Researcher: The target is an Hpt domain-containing protein from Spirochaetota: MMLQFWTMNNPAYPFIENLDEVLERLGGNKALLMKLLGKFGTAYRESGAELIRLLREGQREEAYRLVHSIKGVSSNLGIGALYRSAIELEQKMKSGAYDPLLPETVAFCAELDVTLKYL

The starting binder is a nanobody: QVQLVESGGGLVQPGGSLRLSCAASGFTFSYSVMGWFRQDPGKEREFVAALMWNSGVTAYADSVKGRFTISRDNAKNTLYLQMNNPKPEDTAVYYCARYDVKTSVSGSRVYLYWGQGTQVTVSS

Predicted complex (target, then binder):
């Protein structure tokens, strides 16, 4: 409750949850956080389209690794909604579901778009 | 906001063909998906085919691969299902469906939004 309220009151990066914890892990260094978010934006700008392409082409291992990578970075940077979406998609992939048009795949791509819009 | 209107259903003989249409509007999301589902009497709705609007990526149920083709007309905002070589087991109510993406501070979620359905009957 309080965490979501705090996150919603951070207009620069409303998608970061637990901002105090994220900053604490970075020694309170806001400039470093902004640099890491910039690197995230550069690294994953095209990843929604890439994921769809990989799944369409049957490149399951590469698709899984892409989702797994975004999950890890999202966790480290406090990008909670994207992190949870990545978990749900990763669970579907572990169960053998690699259809590019799964609702979980579309939701993940949508959430990635939302995150990138702020970067 | 989204209006889905199916048409084109009816009676068809095995080995014939039929084309279903679904009028739609309001595509503002890069990963918008539309598709076709069907429901046999007394059964759950089952997936038939889907298409991601911007990329053209498609998916088909195994039972219809090679016989049905999903396509779109961007100018008319219309989704099509071309049903070739239909079989009696393809008899069903066919529903147009759209992935409706809702985004909030808690995340993005996908919901299925349905049309009213159109009956397809494949006589023996």
């Amino acid at each position: 409750m309080m965490l979501q309220f705090w996150t919603m009151n951070n207009p620069a990066y409303p998608f970061i949850e637990n901002l105090d914890e994220v900053l604490e892990r970075l020694g309170g260094n806001k400039a470093l956080l902004m640099k890491l978010l910039g690197k995230f934006g550069t690294a994953y700008r095209e990843s929604g389209a890439e994921l769809i392409r990989l799944l369409r082409e049957g490149q399951r291992e590469e698709a899984y690794r892409l989702v797994h990578s975004i999950k890890g970075v999202s966790s480290n940077l406090g990008i909670g909604a994207l992190y949870r979406s990545a978990i749900e998609l990763e669970q579907k992939m572990k169960s053998g579901a690699y259809d590019p048009l799964l609702p979980e795949t579309v939701a993940f791509c949508a959430e990635l778009d939302v995150t990138l819009k702020y970067l | 906001q989204v209006q889905l209107v199916e048409s084109g259903g009816g009676l068809v003989q095995p080995g014939g063909s039929l084309r279903l249409s679904c009028a739609a509007s309001g595509f503002t999301f890069s990963y918008s998906v539309m598709g076709w589902f069907r429901q046999d009497p007394g059964k759950e709705r089952e997936f038939v085919a889907a298409l991601m609007w911007n990329s053209g990526v498609t998916a088909y149920a195994d039972s219809v691969k090679g016989r049905f083709t999903i396509s779109r007309d961007n100018a008319k905002n219309t989704l099509y299902l071309q049903m070739n070589n239909p079989k009696p087991e393809d008899t069903a109510v066919y529903y147009c469906a759209r992935y409706d993406v809702k985004t909030s501070v808690s995340g993005s979620r996908v919901y299925l939004y349905w049309g009213q359905g159109t009956q397809v009957t494949v006589s023996s």

Numbering each chain sequentially, how does it sit?

Modeller: All structures and binding effects here are computed, not measured. In CDR1, Phe29 meets target Ala110, while Tyr31 meets target Gly48, Ala49 and Cys109. Binder Val33, Met52, Ala59 and Tyr99 surround target Leu101. CDR3 lies along the target helix from Pro103 to Val114.

Researcher: How does changing binder valine 57 to isoleucine alter recognition?

Modeller: Predicted recognition worsens. This CDR2 valine rests against target Arg56. The extra carbon may crowd that spot, but the variant cannot be placed reliably.

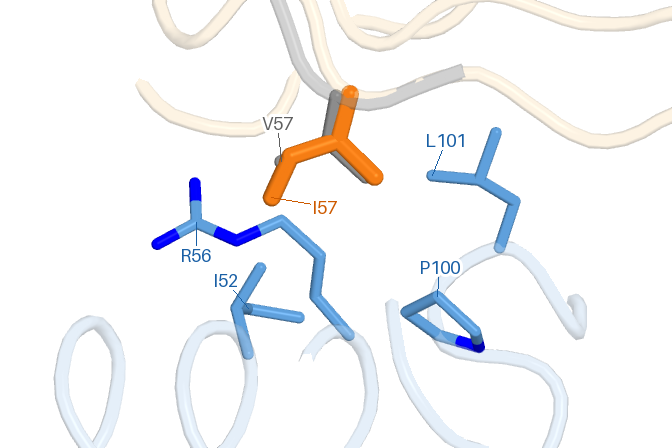
Valine 57 to isoleucine, old side chain gray and new orange, with target Ile52, Arg56, Pro100 and Leu101 blue. Dashes in these pictures mark polar contacts in a single prediction; a bond that most other predictions lack is treated as absent in the text.

Researcher: With valine 110 to lysine, does the binder become less sticky?

Modeller: Yes, far less, as modelled. This CDR3 valine covers target Pro103, Val106 and Ala107. Lysine yields no dependable arrangement, and its charge probably suits that nonpolar patch poorly.

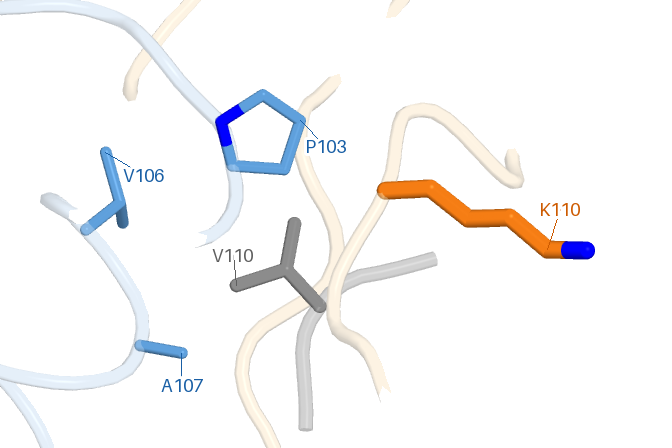
Valine 110 to lysine, overlaid on the earlier pose, with target Pro103, Val106 and Ala107.

Researcher: Is the leucine 51 to isoleucine variant worse at binding than the running best?

Modeller: Yes, it is predicted to be far worse. This CDR2 leucine only grazes target Leu101, and the variant's placement is uncertain. So faint a contact explains little, though branching nearer the backbone might disturb the loop.

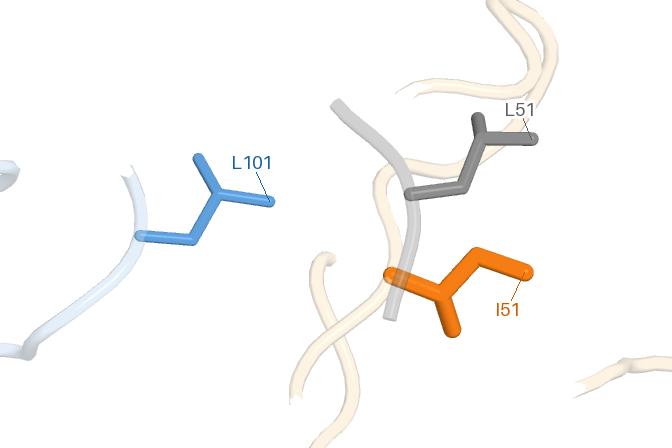
Leucine 51 to isoleucine, with target Leu101.

Researcher: Is binding preserved with glycine 107 to serine?

Modeller: No, computed binding drops sharply. This CDR3 glycine brushes target Ala81 and Glu111. Serine leaves the docking unresolved, perhaps because the loop needs glycine's small size or backbone freedom.

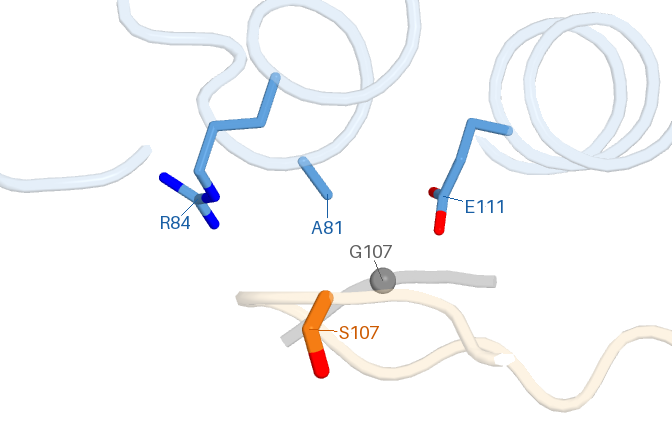
Glycine 107 to serine, with target Ala81, Arg84 and Glu111.

Researcher: Does leucine 112 to methionine increase binding, decrease it or leave it unchanged?

Modeller: It increases predicted binding, making this the running best. The CDR3 leucine had no lasting target contact, whereas methionine just reaches target Pro103. Binder Tyr31 gains target Val106 and Ala110, binder Met52 also gains Val106, and binder Val110 loses target Ala107. The flexible side chain may let the interface resettle.

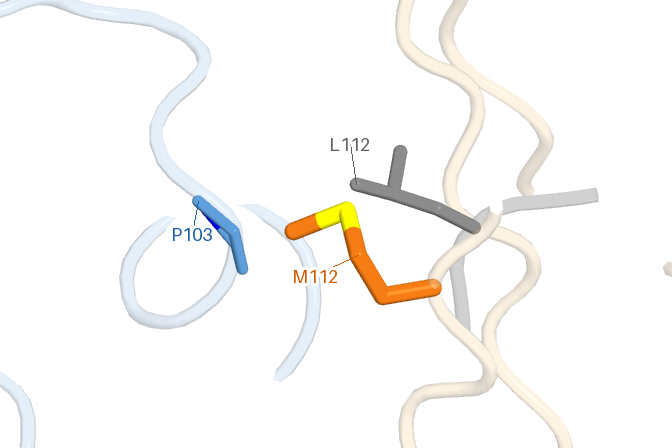
Leucine 112 to methionine, with target Pro103.

Researcher: What does tyrosine 99 to glycine do to recognition?

Modeller: Modelled recognition worsens greatly. This CDR3 tyrosine hydrogen-bonds to the backbone of target Leu101 and lies against target Leu102, Pro103 and Val106. Glycine gives no trustworthy complex, probably because both ring and hydroxyl are gone.

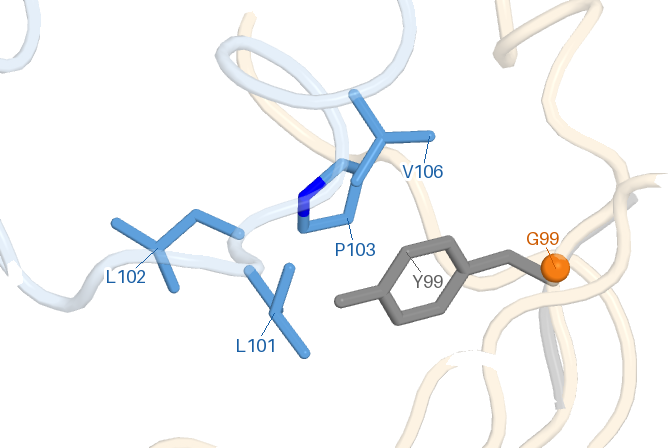
Tyrosine 99 to glycine, overlaid on the earlier pose, with target Leu101, Leu102, Pro103 and Val106.

Researcher: Does tyrosine 31 to tryptophan make the binder less sticky?

Modeller: No, it is predicted to be about equally sticky, so tyrosine stays. The larger ring keeps target Val106 and Ala110 and adds target Cys109 and Asp113, without evident benefit.

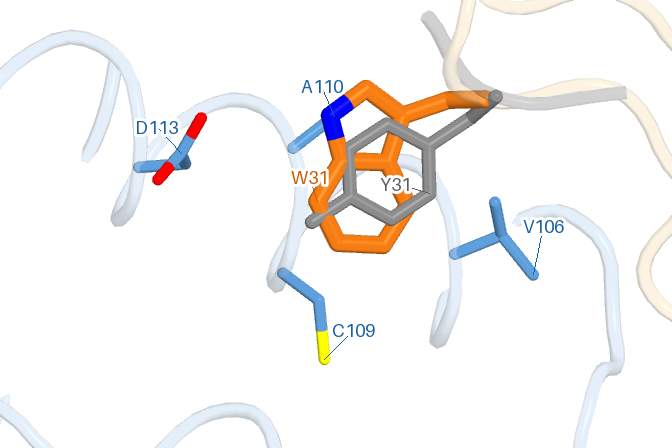
Tyrosine 31 to tryptophan, with target Val106, Cys109, Ala110 and Asp113.

Researcher: Is leucine 51 to tyrosine worse than the running best?

Modeller: Yes, expected binding is much weaker. Leucine's glancing contact with target Leu101 gives way to an uncertain placement. There may be no room for an aromatic ring.

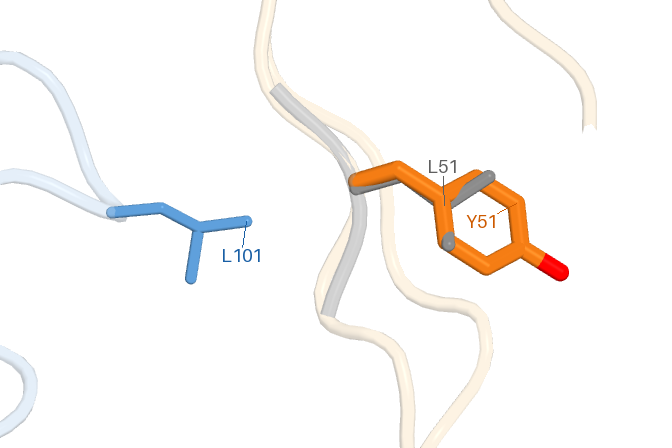
Leucine 51 to tyrosine, overlaid on the earlier pose, with target Leu101.

Researcher: Does binding hold up with serine 106 to threonine?

Modeller: No, predicted binding is reduced. Either residue at this CDR3 position hydrogen-bonds through its backbone to target Arg84, so the contacts do not explain the loss.

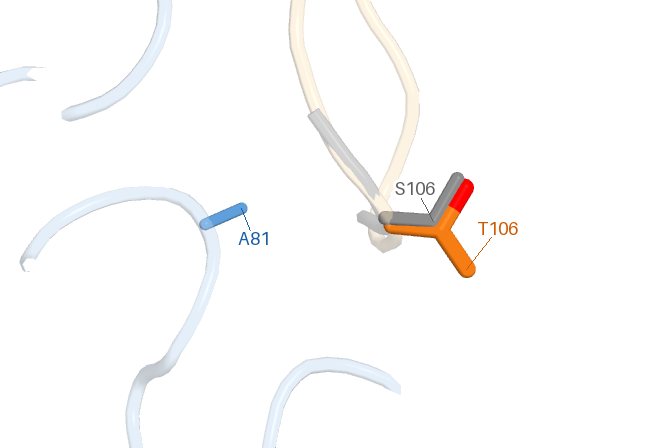
Serine 106 to threonine, with target Ala81.

Researcher: How would you classify the effect of glycine 107 to proline?

Modeller: As a large decrease in computed binding. The light contacts with target Ala81 and Glu111 vanish. Binder Val101 gains target Ala110, but binder Val105 loses target Phe15 and Tyr118, and binder Ser106 loses its bond to target Arg84. Proline's rigid backbone probably reshapes a loop that relies on glycine.

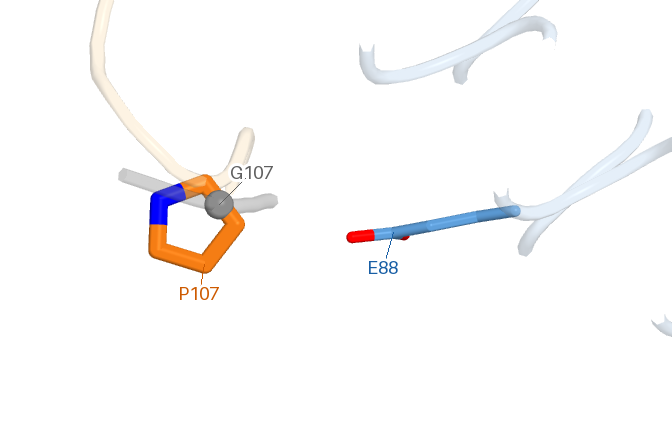
Glycine 107 to proline, the old binder overlaid on the new pose, with target Glu88.

Researcher: How does leucine 51 to glycine alter recognition?

Modeller: Predicted recognition improves greatly, and this replacement joins Met112 in the running best. Glycine, like leucine, only skims target Leu101. Elsewhere, binder Phe47, Ala59 and Val105 gain target Leu101, Arg56 and Val114 respectively. Binder Tyr31 loses target Val106 and Ala110, and binder Met52 also loses Val106. Given the isoleucine and tyrosine steps, bulk here may hinder the surrounding residues from seating.

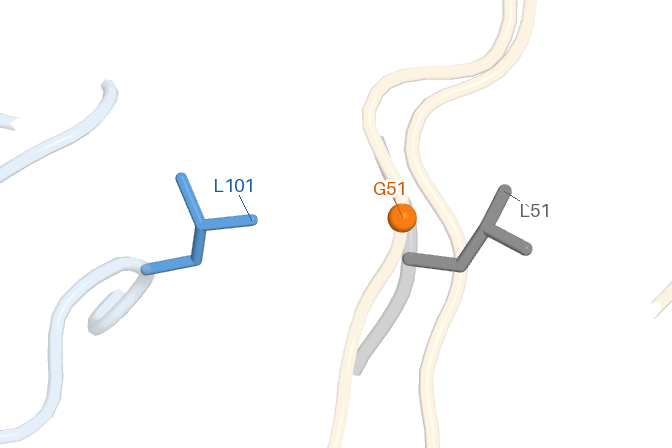
Leucine 51 to glycine, with target Leu101.

Researcher: On this background, does tyrosine 99 to glycine make the binder less sticky?

Modeller: Yes, far less in the prediction. Tyrosine bonds to the backbone of target Leu101 and presses against that residue, Pro103 and Val106. Without it the docking is again unclear, suggesting it anchors both designs.

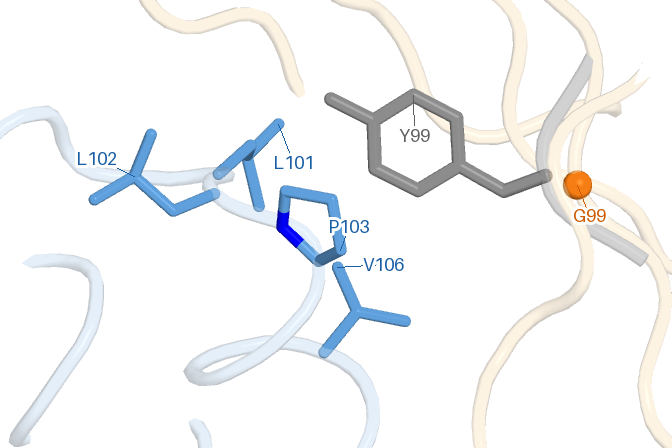
Tyrosine 99 to glycine, overlaid on the earlier pose, with target Leu101, Leu102, Pro103 and Val106.

Researcher: Does the serine 108 to tryptophan variant bind worse than the running best?

Modeller: Yes, far worse, as modelled. This CDR3 serine nestles against target Ala110 and Glu111, hydrogen-bonding to the glutamate through backbone and side chain. Tryptophan cannot be positioned with confidence and is probably too bulky.

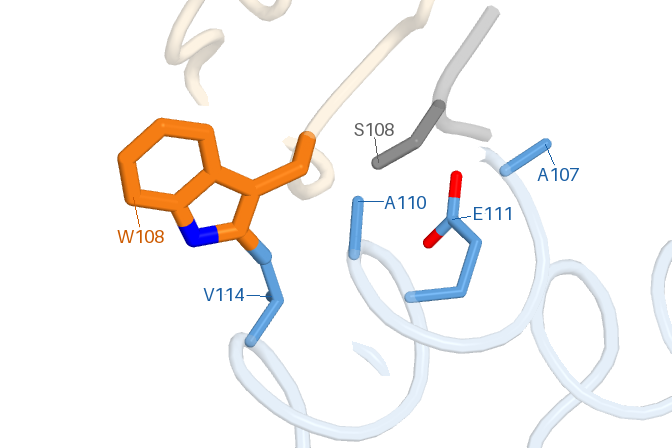
Serine 108 to tryptophan, with target Ala107, Ala110, Glu111 and Val114.

Researcher: Is binding preserved with serine 108 to arginine?

Modeller: No, expected binding is greatly reduced. Arginine keeps the backbone bond to target Glu111, forms a salt bridge with it and touches target Ala110 and Val114. However, binder Thr103 loses target Val114, and binder Val105 loses target Pro14 and Phe15. As with tryptophan, size seems the problem, despite the complementary charge.

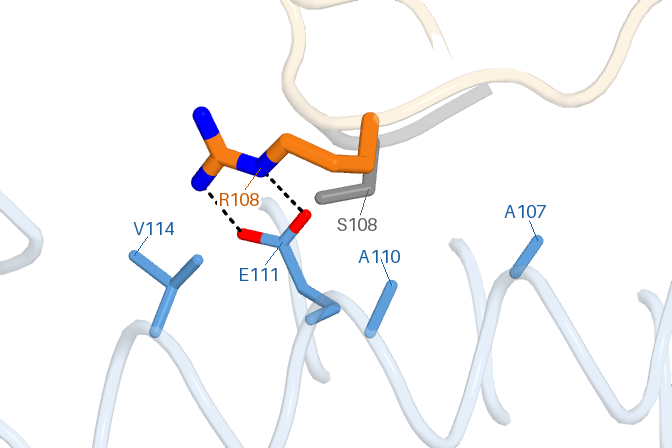
Serine 108 to arginine, with target Ala107, Ala110, Glu111 and Val114.

Researcher: Is binding increased, decreased or unchanged by threonine 58 to glutamate?

Modeller: Predicted binding is essentially unchanged, so threonine stays. This CDR2 position bonds to target Arg56 through its backbone in both designs, which may be why the replacement matters little.

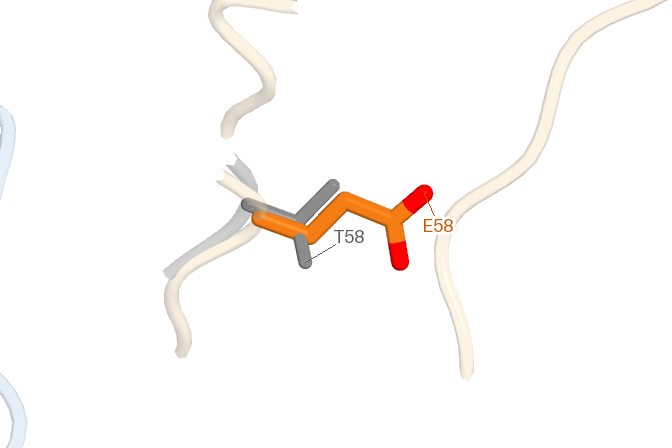
Threonine 58 to glutamate, with no target residue near enough to draw.

Researcher: Which design is best overall?

Modeller: The one combining leucine 51 to glycine with leucine 112 to methionine, confidently placed and predicted to bind far better than the start: QVQLVESGGGLVQPGGSLRLSCAASGFTFSYSVMGWFRQDPGKEREFVAAGMWNSGVTAYADSVKGRFTISRDNAKNTLYLQMNNPKPEDTAVYYCARYDVKTSVSGSRVYMYWGQGTQVTVSS

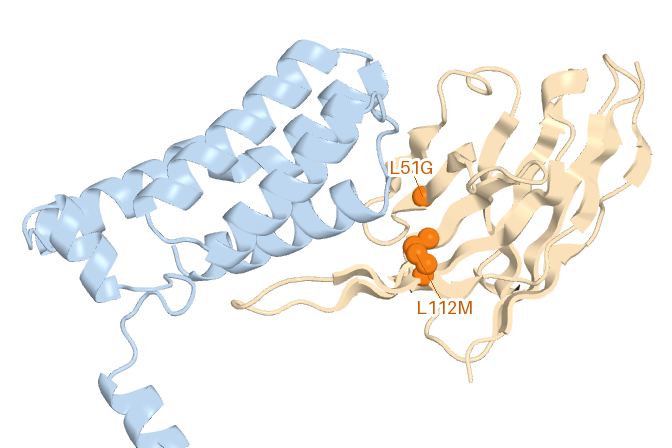
The final complex, target pale blue and binder pale orange, with side chains differing from the start as orange spheres.

Researcher: What does this target want from a binder?

Modeller: The predictions favor nonpolar cover for target Leu101, supplied by binder Phe47, Ala50, Met52, Ala59 and Tyr99, which also bonds to its backbone. Along the target helix, they favor a small hydrogen-bonding serine at binder 108, a nonpolar valine at 110 and methionine at 112. Binder Val105 meets target Pro14, Phe15, Val114 and Tyr118, and binder Asp62 pairs with target Arg60, though no step tests either.

On the binder, they also favor glycine at 51 and 107. They disfavor removing the ring at 99, large side chains at 51 or 108, lysine at 110 and, less strongly, isoleucine at 57 or threonine at 106.